Nanobody mutations against a Spiroplasma regulator

The target is a BlaI/MecI/CopY family transcriptional regulator from Spiroplasma, possibly a single domain of it.

Target sequence: MEQIKILEIINRWGYLNTEQIALLLNKNNATVDTLIRILNNKKLIRVDQLTKKNIYTLSSLGNRKLGKKSKNIRINYNRLGAKLR

Starting nanobody, numbered sequentially along the chain: QVQLQESGGGLVQPGGSLRLSCAASGSISFIALMGWYRQAPGKQREQVATITDDGSTTYADSVKGRFTISRDNAKNTVYLQMNSLKPEDTAVYYCNALYRDSWGNPNVSWGQGTQVTVSS

This is the structural model for those sequences.
């Protein structure tokens, strides 16, 4: 149930980080990070590490679990505090 | 980005009331959720109340029946009416907002916090 809710809000927003998911679900960051680890191990999400805070998008498997097609997700890294290389 | 400014904190006796306000300003496309959180010394931050853009609310069990969250969408302002205050309500109260910025990205802003002290 909570795993599906996380997939649904990531789908709705395109991508989210831990704090944003925690606020939407009214959970603490540690609980969300645990659920994120489970979803990542199931290959239902992708982890983007180009920013200071990891952001999460749905994999194609994650979208199929919701009965949805994969989307092209536009991420504006300049507004997310990208790690400078 | 969006700036949040809290006001209304202070010192109050047990059983008293305070009204907190939090005004959002800046480049805002849409605010989906505003909320109040609190952190007492040595404790983790906890949710107090949230309100969505359509008026749906959530409250922590410890404040139900005593606190009321409300929102003025025209002013981009959220309020927390705190009645029947107890010493255990003593904390720094923070507001936040989850919004889409002008670039369409999901984003969260937090205020600087306002102190609420409930003591005899």

Every structure and binding outcome here is a computational prediction, not a measurement.

Problem: The first design makes L98E, N105M, P106T and N107F in the nanobody's CDR3. L98 packs against target W13, Q20 and L24, and N105 hydrogen-bonds to target Y15. P106 contacts target W13, Y15, L16 and Q20, while N107 grazes that glutamine. Is affinity gained or lost?

Solution: Predicted affinity falls, with no reliable pose. Glutamate may suit the largely nonpolar patch poorly, but four mutations share the blame. The starting design remains the parent, the best so far.

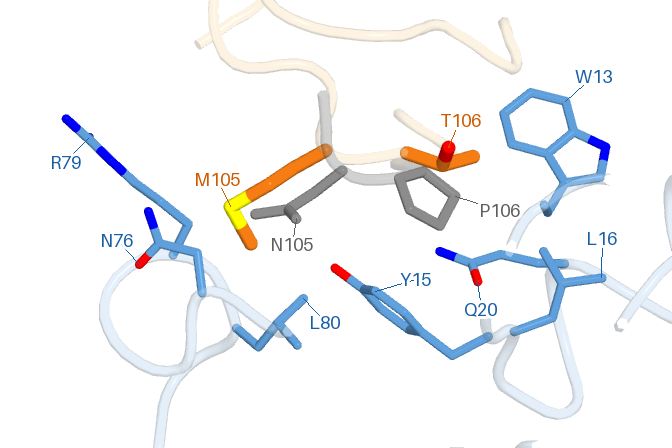
P106T and N105M on the parent's pose near target W13, Y15 and Q20, with old side chains gray, new ones orange and target residues blue. The close-ups each come from a single predicted structure, whose polar contacts are dashed; the text follows the consensus of the predictions, so the two can differ.

Problem: N96K and L98V replace an asparagine brushing target L23 and the leucine against target W13, Q20 and L24. Should we worry about binding?

Solution: Yes, it is predicted to worsen, and the pose is uncertain. Valine may be too short, or lysine unwelcome beside a leucine.

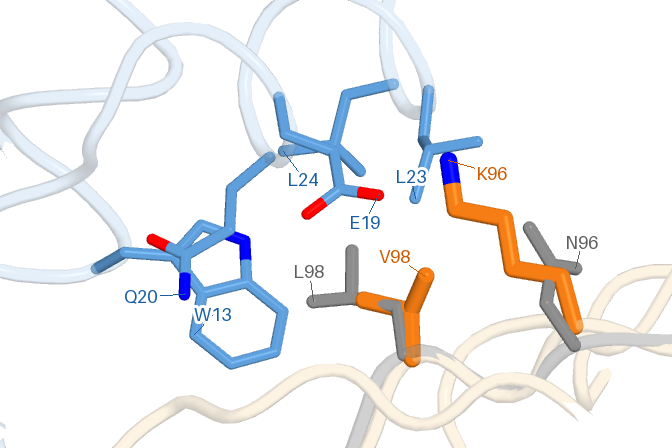
L98V and N96K on the parent's pose near target W13, Q20, L23 and L24.

Problem: N105G removes the side chain that packs against and hydrogen-bonds to target Y15. How does this affect the bound state?

Solution: The modelled bound state is greatly stabilised, although G105 hardly reaches Y15. Glycine may allow a loop shape worth more than the hydrogen bond. This design becomes the parent.

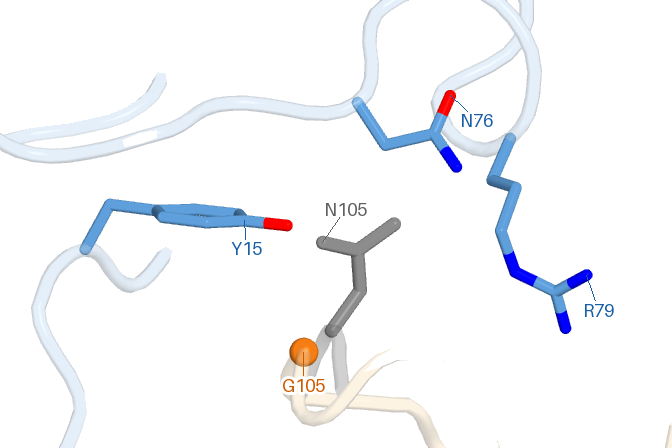
N105G near target Y15, N76 and R79.

Problem: L33T changes a CDR1 contact with target L23, and L98D changes the contact with target W13, Q20 and L24. Does affinity rise or fall?

Solution: Predicted affinity falls sharply, leaving no dependable pose. Both mutations put smaller, polar groups against target leucines, probably sacrificing hydrophobic packing.

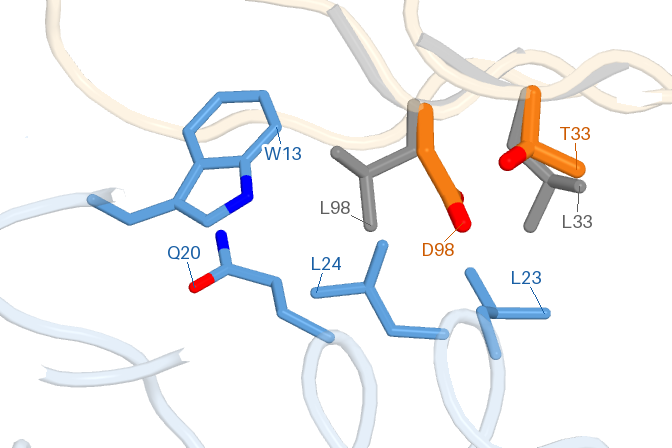
L98D and L33T on the parent's pose near target W13, L23 and L24.

Problem: Consider R100H, D101F, G105P and P106L. R100 hydrogen-bonds to the target's R12 backbone and packs on its W13, while D101 forms a salt bridge with target R79. G105 skims target Y15, and P106 lies against target W13, Y15, L16 and Q20. Is binding at risk?

Solution: Yes, it is predicted to be far worse, with no trustworthy pose. Lost polar contacts or the relocated proline could each be responsible.

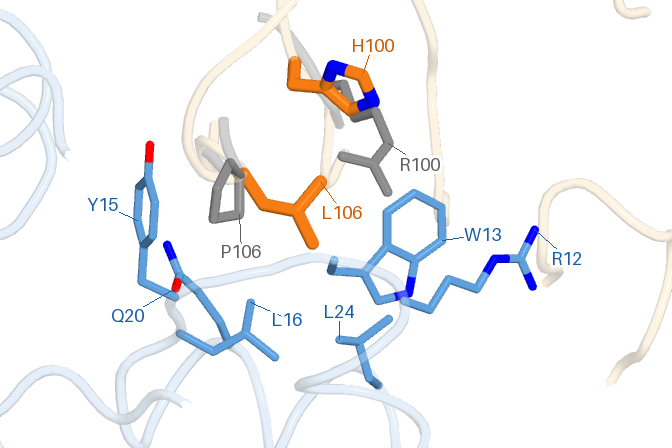
P106L and R100H near target R12, W13, Y15 and Q20.

Problem: T58N, W103S, G105N and N107G come together. T58 in CDR2 grazes target N26, W103 packs on target R79, G105 brushes target Y15, and N107 lightly touches target Q20 and R79. What happens to the bound state?

Solution: It is strongly destabilised in the prediction, and its pose is unclear. Undoing the favourable glycine at 105 probably contributes.

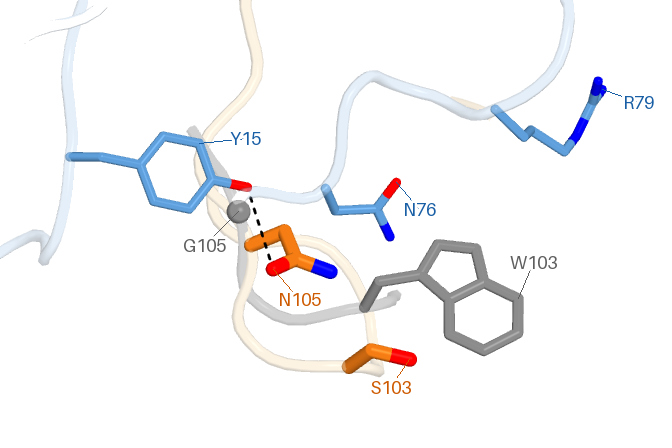
G105N and W103S near target Y15, N76 and R79.

Problem: D101I replaces the salt-bridge partner of target R79, and P106L the proline against target W13, Y15, L16 and Q20. Does the design gain affinity or lose it?

Solution: It loses predicted affinity. I101 scarcely touches R79, while L106 keeps W13, L16 and a backbone hydrogen bond to Q20. Nanobody F30, G105 and N107 gain contacts, but L98 leaves W13 and Q20, and R100 loses its bond to R12. The loop seems to settle less favourably.

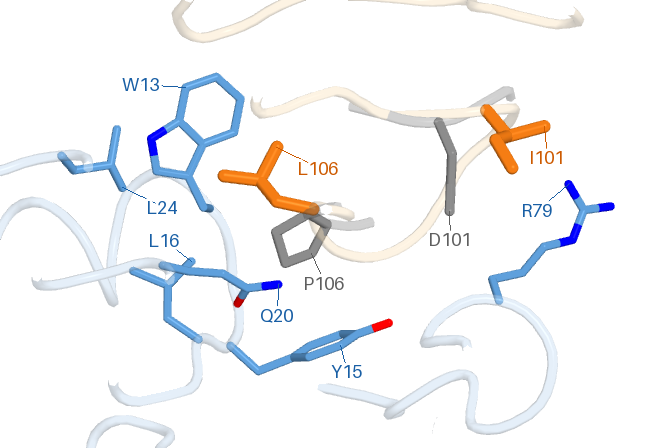
P106L and D101I near target W13, L16, Q20 and R79.

Problem: G105A adds a methyl group to a residue that only skims target Y15. Is that cause for concern?

Solution: Yes, predicted binding weakens, even though A105 packs on target R79 and nanobody N107 gains a hydrogen bond to that arginine's backbone. Contacts do not explain the loss; glycine's flexibility might.

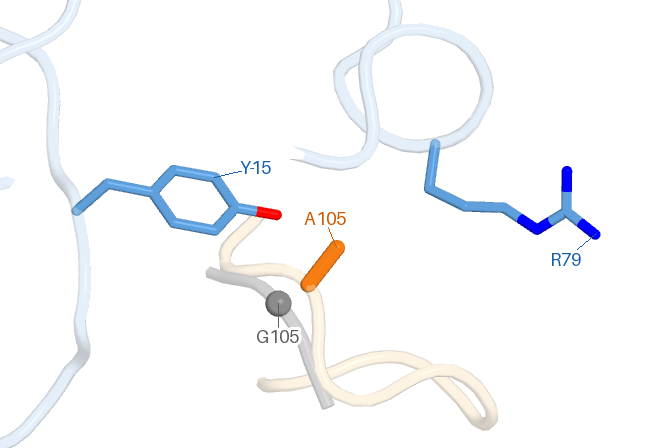
G105A near target Y15 and R79.

Problem: Take T58Y, L98E, W103Q and P106I. T58 brushes target N26, W103 rests on target R79, and L98 and P106 cover the patch around target W13 and Q20. How does the bound state respond?

Solution: The modelled complex is destabilised and adopts a different pose. Y58 makes no lasting contact, E98 keeps only W13, Q103 hydrogen-bonds to R79, and I106 reaches target L24, A82 and K83. These new contacts apparently cannot replace the parent's packing.

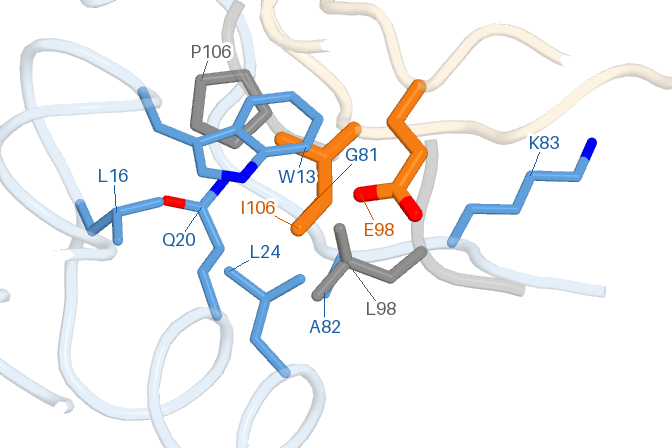
P106I and L98E near target W13, Q20, L24, A82 and K83.

Problem: N96Q lengthens a CDR3 side chain that just reaches target L23. Is affinity gained or lost?

Solution: Predicted affinity drops, although Q96 now packs on L23. A longer polar side chain may be unwelcome beside this leucine, but the contacts give no clear answer.

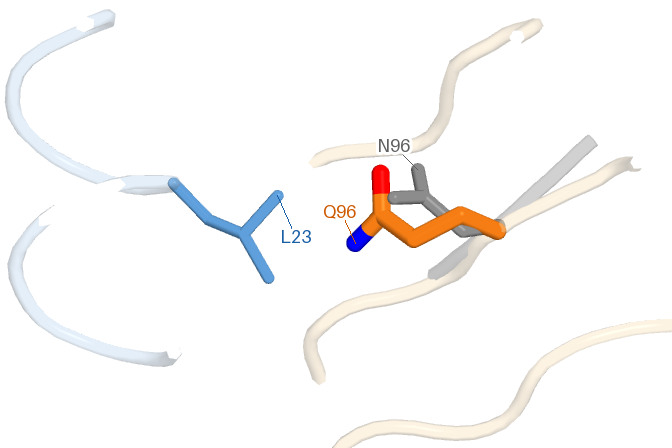
N96Q beside target L23.

Problem: L98V, on its own, shortens the residue against target W13, Q20 and L24. Should we worry?

Solution: Yes, binding is predicted to worsen greatly, and no convincing pose emerges. Valine is hydrophobic too, so leucine's reach or shape probably matters.

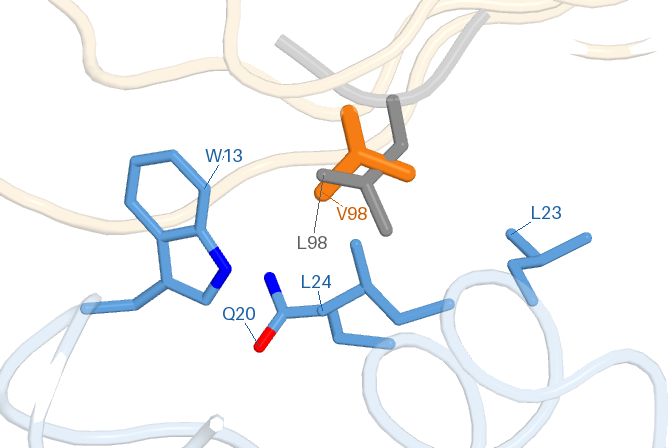
L98V near target W13, Q20, L23 and L24.

Problem: L98I reshapes that same leucine, and D101E lengthens the acid paired with target R79. What is the impact on the bound state?

Solution: The computed bound state is much less stable and cannot be placed reliably. Isoleucine, like valine, branches close to the backbone and may fit poorly, though D101E could also contribute.

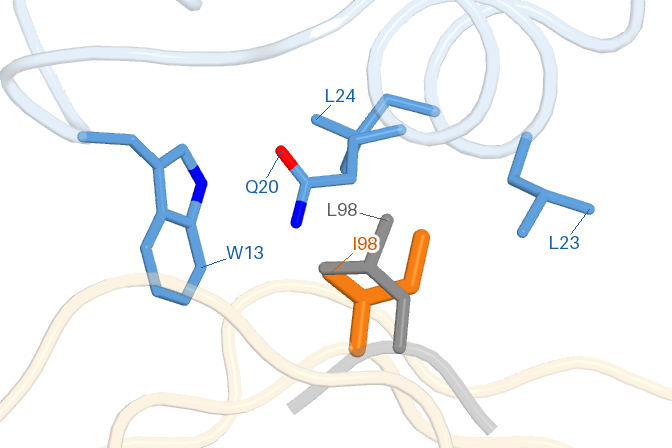
L98I near target W13, Q20, L23 and L24.

Problem: This design combines T57I, T58N, W103S and N107G. T57 has no stable target contact, T58 grazes target N26, W103 packs on target R79, and N107 brushes target Q20 and R79. Does affinity rise or fall?

Solution: Predicted affinity falls steeply, without a dependable pose. G105 is intact this time, so stripping bulk from 103 and 107 is a plausible cause.

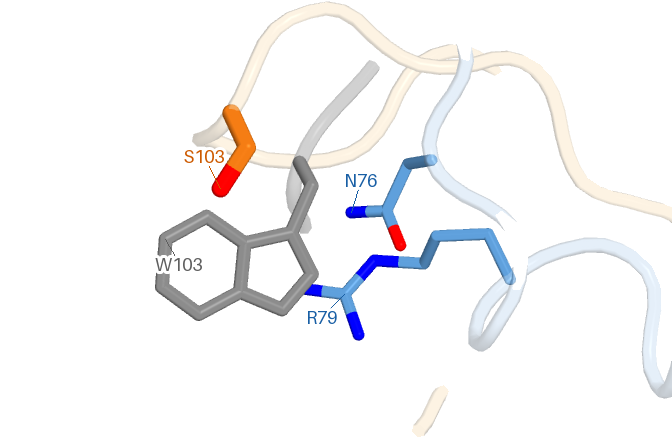
W103S near target N76 and R79.

Problem: D54G changes a CDR2 residue with no steady target contact, and W103R replaces the tryptophan on target R79. Might binding suffer?

Solution: No, it is predicted to improve. G54 still makes no lasting contact, R103 packs on target N76, and nanobody P106 loses its backbone hydrogen bond to target Q20. These contacts neither explain the gain nor separate the mutations. Both pass into the new parent.

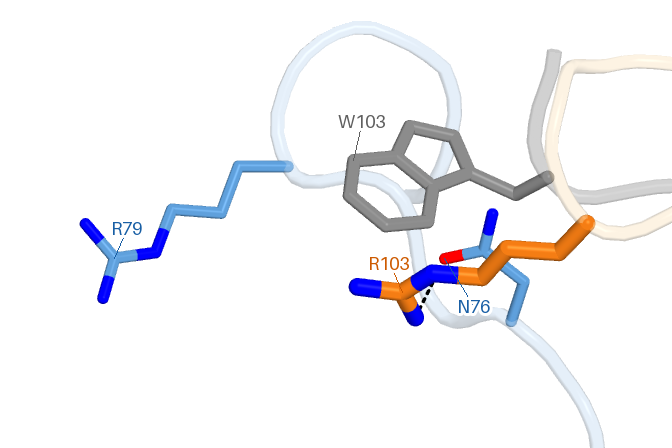
W103R near target N76 and R79.

Problem: Consider L98Y, R100W, D101T and R103Y. L98 touches target W13, Q20, L23 and L24, and R100 engages target R12 and W13. D101 now hydrogen-bonds to target N76, where R103 also packs. How does the bound state fare?

Solution: It is predicted to be heavily destabilised, with no credible pose. The aromatic rings may crowd the interface while removing useful polar groups.

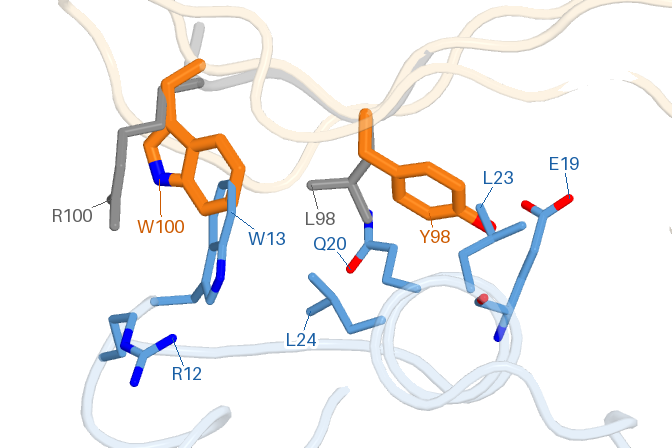
R100W and L98Y on the parent's pose near target R12, W13, Q20 and L24.

Problem: S29R, L33I, S56T and T58N alter CDR1 and CDR2. S29 and S56 lack steady target contacts, L33 packs on target L23, and T58 grazes target N26. Is affinity gained or lost?

Solution: Predicted affinity rises. I33 packs on target L24, and N58 both packs against and hydrogen-bonds to N26, while R29 and T56 make no lasting contact. The amide pairing and shifted packing may help, though neither is tested alone. All four mutations enter the parent.

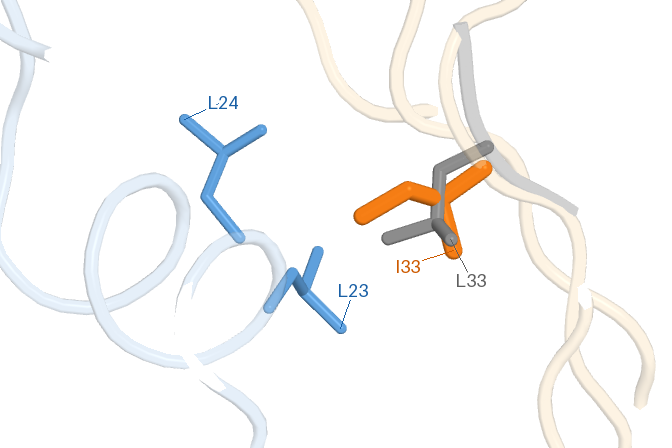
L33I near target L23 and L24.

Problem: N58S shortens the partner of target N26, and Y99L replaces a CDR3 tyrosine brushing target W13. Is binding at risk?

Solution: Yes, it is predicted to be much worse. S58 keeps the hydrogen bond but loses the packing, and L99 still only brushes W13. Nanobody D101 gains a salt bridge with target R79, and V108 packs on target Q20. Contacts explain little here; the tyrosine may have supported the loop.

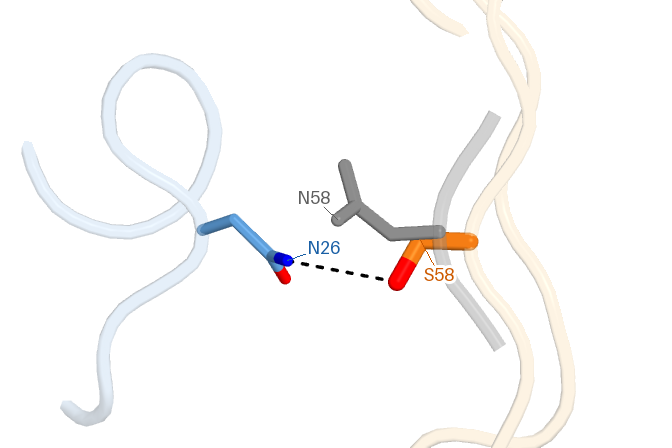
N58S beside target N26.

Problem: D101Y replaces an aspartate that packs on target R79 in this parent. What happens to the bound state?

Solution: The modelled bound state is greatly destabilised, although Y101 also packs on R79. Aspartate's small size or its charge beside the arginine probably matters. The parent is retained.

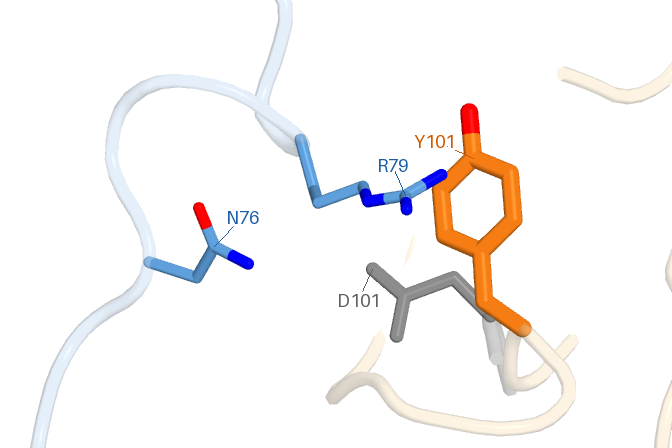
D101Y near target N76 and R79.

The best design overall carries S29R, L33I, D54G, S56T, T58N, W103R and N105G. It has a confidently modelled interface and is predicted to bind far better than the start.

Final sequence: QVQLQESGGGLVQPGGSLRLSCAASGSIRFIAIMGWYRQAPGKQREQVATITDGGTTNYADSVKGRFTISRDNAKNTVYLQMNSLKPEDTAVYYCNALYRDSRGGPNVSWGQGTQVTVSS

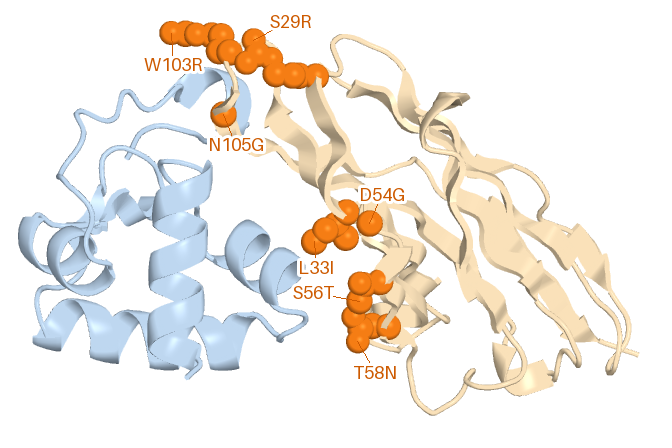
The final complex, with the target pale blue, the nanobody pale orange and mutated side chains as orange spheres.

The predictions favour nonpolar cover for the target's W13, Y15, L16, Q20, L23 and L24, supplied by nanobody A32, I33, L98, P106 and V108. Leucine is the preferred shape at 98, and every design replacing P106 fares worse, though always with other mutations present.

Around this patch, the favoured design hydrogen-bonds through R100 to the target's R12 backbone, Q47 and N58 to target N26, N107 to the target's R79 backbone, and W110 to target E19. Small, acidic D101 suits target R79. R103 is accommodated despite the like charge of nearby target R74, but its own benefit is unproven.

Above all, the predictions favour glycine at nanobody position 105. They argue against shorter or charged residues at 98, longer ones at 96, bulky replacements at 101, and judging a mutation by added contacts alone.